A nanobody against the sulfur carrier protein ThiS

A phenylalanine on a surface loop was the landmark of this site on ThiS, a sulfur carrier protein from Pseudomonadota. The effects I describe here came from a structural model, so structures and outcomes alike are plausible predictions that nobody has measured.

The target sequence was MPARALTSPPAVTVTVTLNGEALQVRAGTTLADVLAQRGIDPKSVATAVNAEFVPRTARAATVLRTNDSITTFQAIVGG

The starting nanobody, numbered sequentially along its chain rather than by an antibody scheme, was EVQLQESGGGLVQAGGSLRLSCAASGSLSGYNIYGWYRQAPGKQREVVAVIEGDGIANYVDSVKGRFTISRDNAKNTVYLQMNSLKPEDTAVYYCNVQNEYDPSLREWGKGTLVTVSS

A model of the two together, with the target as the first chain:
Amino acid sequence: MPARALTSPPAVTVTVTLNGEALQVRAGTTLADVLAQRGIDPKSVATAVNAEFVPRTARAATVLRTNDSITTFQAIVGG
Amino acid sequence: EVQLQESGGGLVQAGGSLRLSCAASGSLSGYNIYGWYRQAPGKQREVVAVIEGDGIANYVDSVKGRFTISRDNAKNTVYLQMNSLKPEDTAVYYCNVQNEYDPSLREWGKGTLVTVSS
């Protein structure tokens, strides 16, 4: 029961994956929020949700849903 | 409004190279994100490479170091140079253009088949 002492009223969560790692996030969490929560510099990565590219400018409007798969990949300069 | 047409697909042996081209029927000035996707038989279409508005290319890990995306603004053409091809690269390849601020500005090509034989 230790988790009960650390939580406020139950919040609705969804499960997503980030590079294959399962994580639970609060309902309404965006792609931008996940990057911030994980300490990922938003300028250091490109992102896809369910294998479709999500531009940096759209991350804050991209609300995550149950079973969304998030992939980050790094830029190659000089390519 | 803008029509995209891919070319350069075909049959190639593993270890070989192909260069895909995506020609636009008009100006791409309303678009600043350029990408290639692929769809293998029985699989979901997936992003392969993207150039964002800052000109920096991004690649999924499975093609990194083997594929190079580029564009020629004077020709309104986007390219994908594919080297060291593997059978796993077999797919229909699609060109995509987008605007990072207006999601209604998005166009897809019709696709070009790449088959990599072992």

That phenylalanine, the target's Phe53, lay against the binder's Ile33 in CDR1 and Val50 and Glu52 in CDR2. Nearby, CDR2 and the framework covered the target's Phe73 to Ile76, while CDR3 reached its Thr57. Each candidate carried substitutions in the binder and was compared with the template, the best design up to then.

We began with valine in place of Tyr59 and histidine in place of Glu100, and predicted binding was essentially unchanged. Valine still touched the target's Ile76. Histidine traded a backbone hydrogen bond to the target's Thr57 for contact with its Pro55. We kept the starting template.

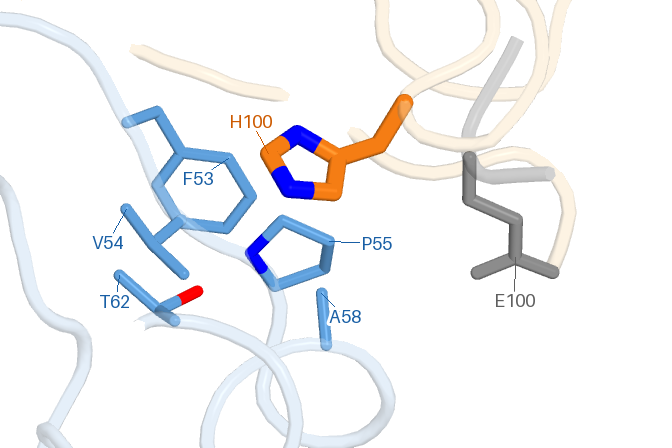
Histidine (orange) in place of Glu100 (gray) near the target's Pro55 (blue), with the old binder laid onto the new pose. Here and below, any dashes link polar atoms that lie close in one sampled model; the text counts only contacts that most of the models share.

With glutamate in place of Ile33 and asparagine in place of Ala57, the predicted effect was neutral. Glutamate still lay against the target's Phe53 and Pro55, presumably using its methylene groups. Asparagine lost alanine's backbone hydrogen bond with the target's Ile76. Neither was kept.

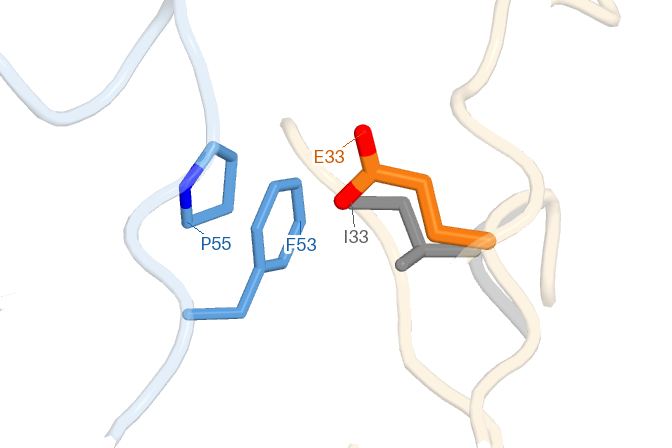
Glutamate in place of Ile33, beside the target's Phe53 and Pro55.

Methionine in place of Glu52, with isoleucine in place of Ala57, made predicted binding far weaker. The old residues had met the target's Phe53 and Ile76, but this candidate had no reliable placement, so contacts could not explain the loss.

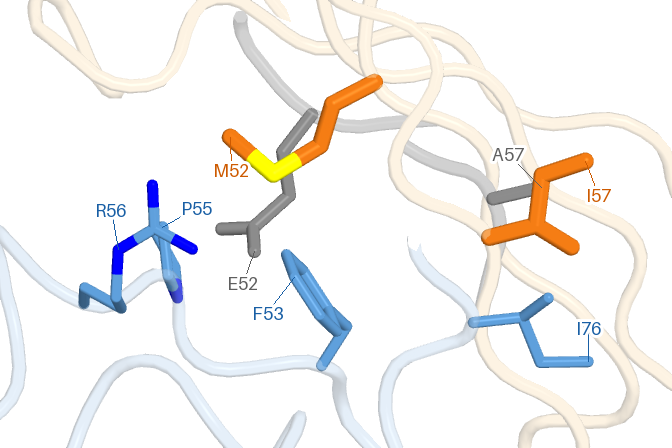
Methionine at 52 and isoleucine at 57, with the target's Phe53, Arg56 and Ile76.

Phenylalanine in place of Glu52 and asparagine in place of Ala57 were predicted to impair binding severely, leaving no trustworthy pose. That asparagine had been tolerated earlier, so suspicion fell on the new ring, perhaps too bulky beside the target's Phe53.

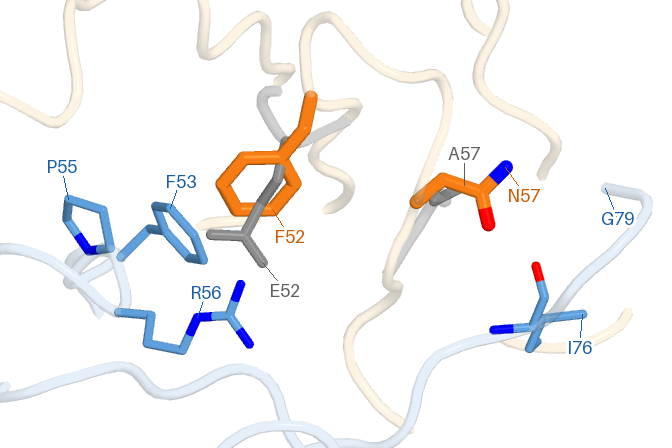
Phenylalanine at 52 and asparagine at 57, laid onto the earlier pose near the target's Phe53 and Ile76.

Next came valine in place of Ala57 and serine in place of Asn58, and the modelled interaction got stronger. Valine preserved the backbone hydrogen bond with the target's Ile76. Asparagine had rested on the target's Ala46 and Phe73 and hydrogen-bonded to its Ala75 backbone, whereas serine only grazed them. Perhaps valine favored an extended backbone, or serine eased crowding. This pair became the template.

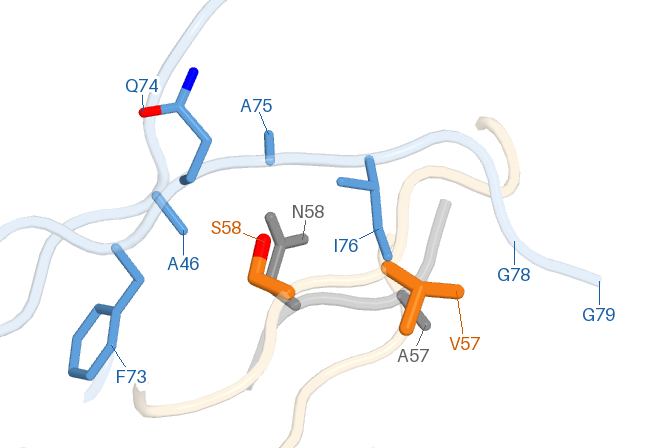
Valine at 57 and serine at 58, along the target's Phe73 to Ile76.

A candidate with tryptophan in place of Glu52 and histidine in place of Glu100 was predicted to bind far worse, with no dependable pose. In this template, the binder's Glu52 both touched the target's Phe53 and formed a salt bridge with its Arg56, which tryptophan could not do. The histidine had seemed harmless before, making tryptophan the likelier cause.

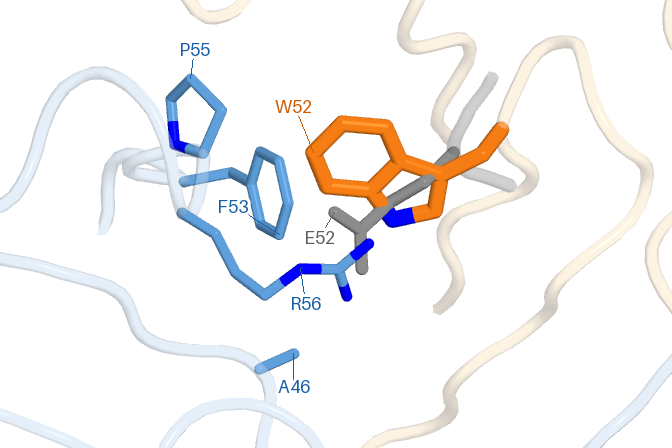
Tryptophan in place of Glu52, laid onto the earlier pose by the target's Phe53 and Arg56.

For serine in place of Ile33 and isoleucine in place of Ser58, the predicted effect was strongly negative. The model could not settle on a complex. Serine may have offered too little surface to the target's Phe53 and Pro55, or isoleucine too much near its Phe73.

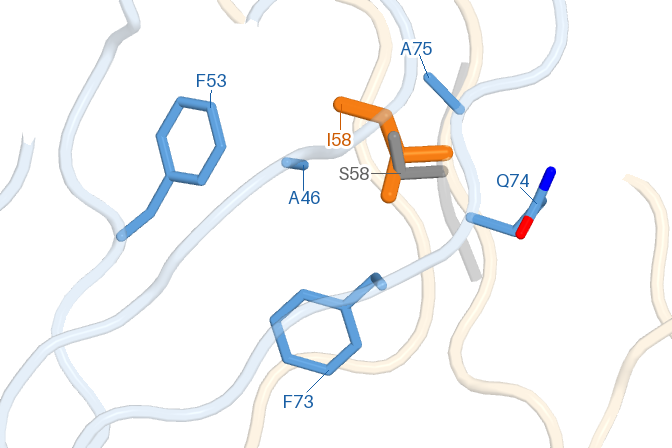
Isoleucine in place of Ser58, with the target's Ala46, Phe73 and Ala75.

Leucine in place of Ile56 and isoleucine in place of Glu100 gave weaker predicted binding. Contact at position 56 shifted from the target's Ala75 to its Val77. Isoleucine touched the target's Pro55 and Thr57 but lacked the backbone hydrogen bond to the latter, and the binder's Glu52 lost its salt bridge. Those polar losses may have outweighed new contacts at binder positions 58 and 59.

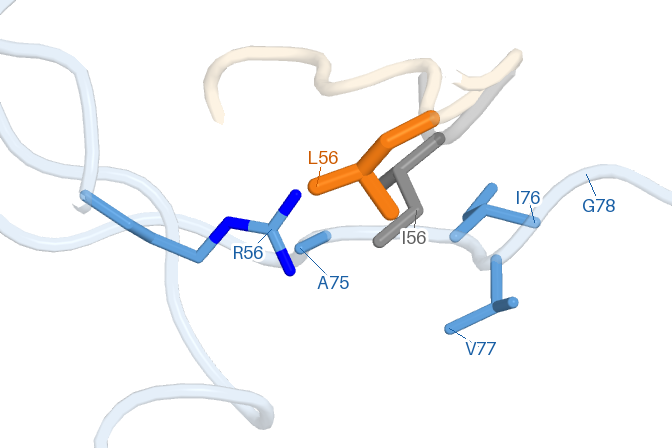
Leucine in place of Ile56, near the target's Ala75 and Val77.

Threonine in place of Ile56, with glutamate in place of Ser104, was predicted to improve binding. Threonine also shifted from the target's Ala75 to Val77, so that move alone explained little, and position 104 made no lasting contact before or after. Elsewhere, the binder's Lys64 gained a hydrogen bond to the target's Gln74, and its Ser58 settled against the target's Phe73, suggesting better seating. Both substitutions entered the template.

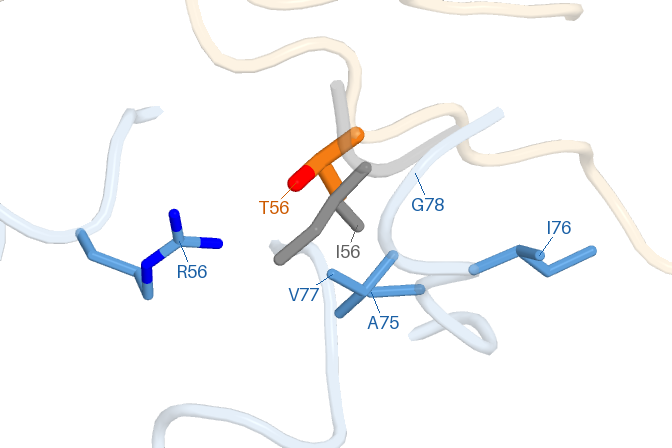
Threonine in place of Ile56, near the target's Ala75 and Val77.

With phenylalanine in place of Ile33 and asparagine in place of Ser58, the modelled interaction got much weaker. The new ring still met the target's Phe53 and Pro55, while asparagine touched its Ala46 instead of Phe73. The binder's Glu52 left the target's Phe53, and its Asp54 lost a salt bridge with the target's Arg56, as though the larger residues had displaced CDR2.

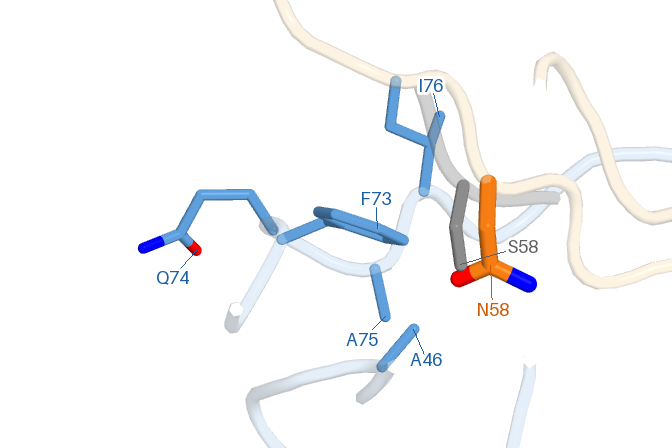
Asparagine in place of Ser58, near the target's Ala46 and Phe73.

We then had proline in place of Tyr59 and serine in place of Asn99, and predicted binding was far stronger. In this template, tyrosine had only brushed the target's Phe73 and Gln74, whereas proline nestled against its Ile76. Position 99 had no steady contact either way, but the binder's Glu100 gained a hydrogen bond to the target's Thr57, and its Val47 gained contact with the target's Ala51. Proline may have stiffened the end of CDR2, though serine could have helped indirectly. The pair was carried forward.

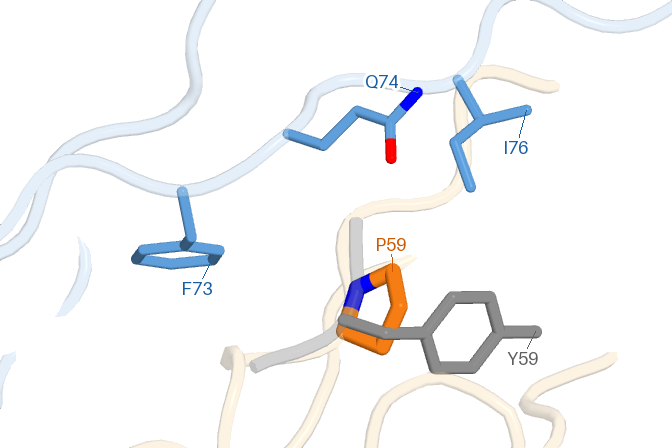
Proline in place of Tyr59, with the target's Phe73, Gln74 and Ile76.

Alanine in place of Val50 and isoleucine in place of Thr56 were predicted to impair binding greatly. Alanine still reached the target's Phe53, with less surface to offer. Threonine by now rested on the target's Ala75, which isoleucine hardly reached. The binder's Tyr37 and Val47 also lost packing against the target's Glu52 and Ala51, suggesting a looser fit.

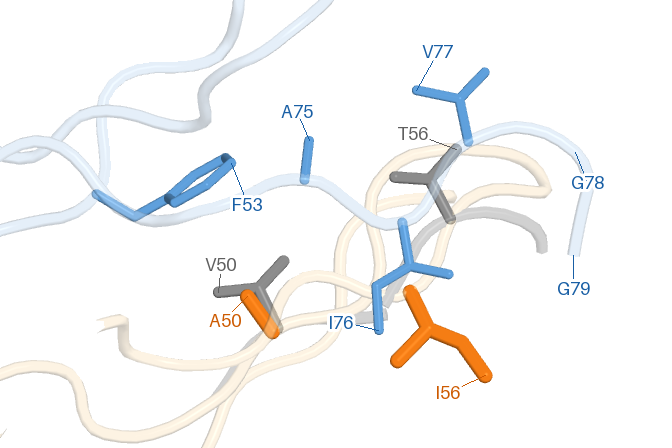
Alanine at 50 and isoleucine at 56, with the target's Phe53 and Ala75.

The predicted effect of isoleucine in place of both Glu52 and Ser58 was sharply negative. Position 52 nearly lost the target's Phe53, while position 58 spread from its Phe73 onto Ala46, Phe53 and Ala75. Hydrogen bonds to the target's Gln74 and Thr57 disappeared, so the extra hydrophobic contact apparently came at the expense of fit.

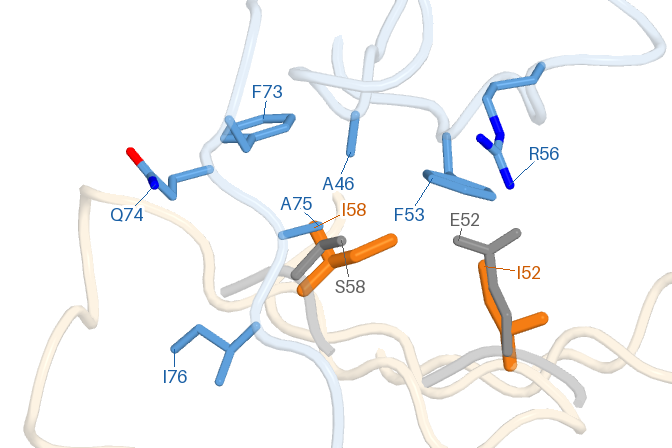
Isoleucine at 52 and 58, around the target's Ala46, Phe53 and Phe73.

With histidine in place of Asp54 and tyrosine in place of Ser58, the candidate was predicted to bind worse. Histidine gave up a faint contact with the target's Arg56. Tyrosine covered the target's Val45, Ala46 and Phe73 to Ala75, far more than serine had, yet the same hydrogen bonds to its Gln74 and Thr57 vanished.

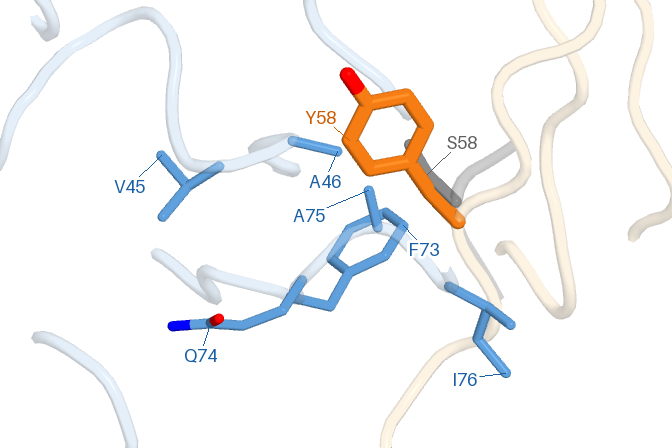
Tyrosine in place of Ser58, with the target's Val45, Ala46 and Phe73 to Ile76.

Asparagine in place of Asp54 and arginine in place of Gly55 left predicted binding much weaker. Asparagine made no steady contact. Glycine had skimmed the target's Ile76 and Gly78, whereas arginine hydrogen-bonded to the backbone of its Lys43 and Val45, bringing positive charge near its Arg56 and Arg59. Repulsion may have contributed, and the framework lost hydrogen bonds to the target's Asn50 and Ala51.

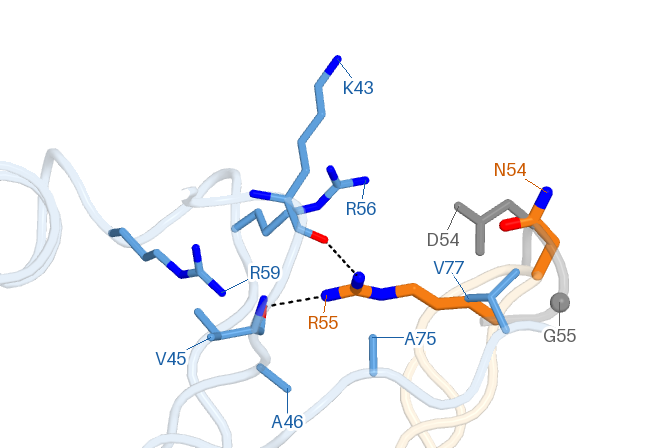
Asparagine at 54 and arginine at 55, with the target's Lys43, Val45, Arg56 and Arg59.

Given leucine in place of Val57 and asparagine in place of Ser58, the modelled interaction weakened greatly. The backbone bond with the target's Ile76 survived, and asparagine touched its Ala46 as well as Phe73. These contacts did not account for the drop.

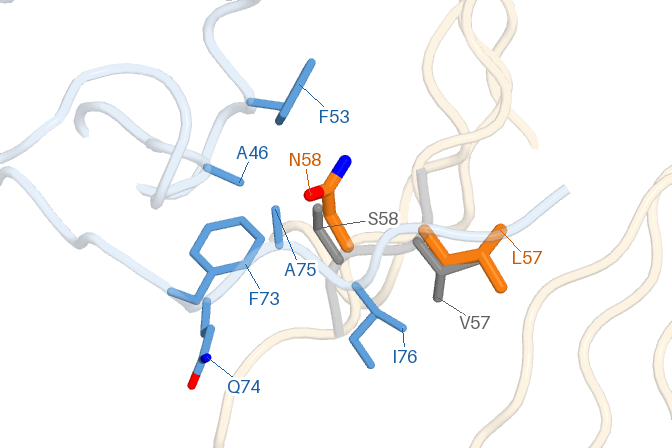
Leucine at 57 and asparagine at 58, near the target's Ala46, Phe73 and Ile76.

Tyrosine in place of both Val50 and Glu52 was predicted to bind far worse, and no credible pose emerged. Both original residues had lain against the target's Phe53, where two added rings probably could not fit.

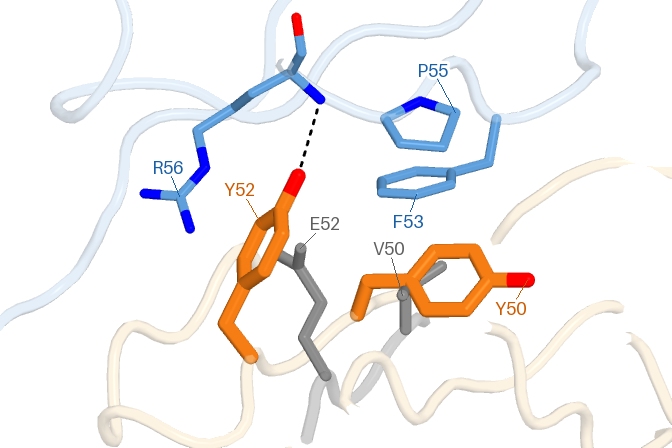
Tyrosine at 50 and 52, with the target's Phe53, Pro55 and Arg56.

For lysine in place of Gly55 and methionine in place of Val57, the predicted effect was heavily negative. Lysine, like glycine, scarcely met the target, and methionine kept the backbone bond with its Ile76. Farther away, the binder's Glu100 lost contact with the target's Pro55 and a hydrogen bond to its Thr57. Losing glycine's flexibility may have repositioned the binder.

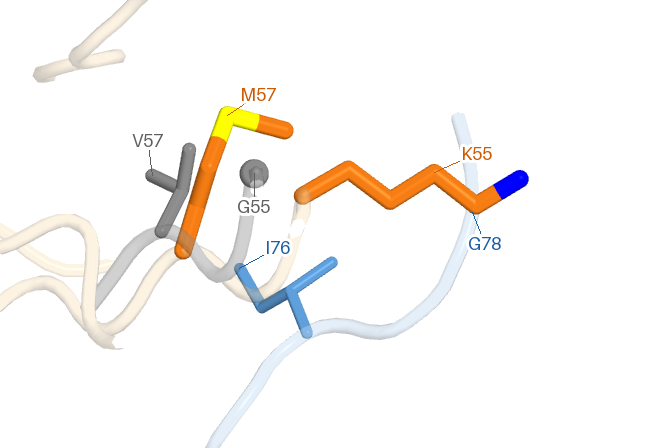
Lysine at 55 and methionine at 57, near the target's Ile76 and Gly78.

The best design overall carried Thr56, Val57, Ser58, Pro59, Ser99 and Glu104, and was predicted to bind far better than the start, with a confidently modelled interface.

Its sequence was EVQLQESGGGLVQAGGSLRLSCAASGSLSGYNIYGWYRQAPGKQREVVAVIEGDGTVSPVDSVKGRFTISRDNAKNTVYLQMNSLKPEDTAVYYCNVQSEYDPELREWGKGTLVTVSS

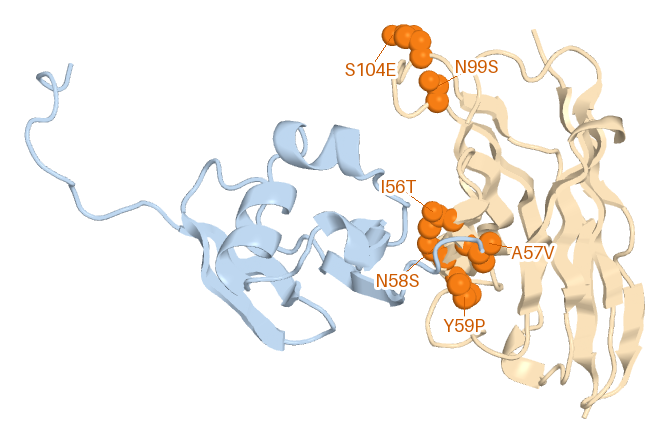
The final complex, with the target pale blue, the binder pale orange and the changed side chains as orange spheres.

So what did this target want? Substitutions came in pairs, so individual preferences remained inferences. Around the target's Phe53, the predictions favored medium-sized binder residues: Ile33, Val50 and especially Glu52, since every candidate that replaced it with a hydrophobic or aromatic residue had far weaker predicted binding. Along the target's Phe73 to Ile76, they favored compact side chains: Thr56, Val57 with its backbone hydrogen bond, a small Ser58 and Pro59.

The binder's Tyr37, Gln44 and Val47 hydrogen-bonded to the target's backbone from Asn50 to Phe53, and its Val60 and Lys64 met the target's Phe73 and Gln74, although none was varied. In CDR3, polar Glu100 held the target's Thr57, and Arg106 paired with the target's Glu52. The predictions favored preserving that network while avoiding rings at binder positions 33, 50 and 52, long positive side chains at 55, and added bulk at 57 and 58.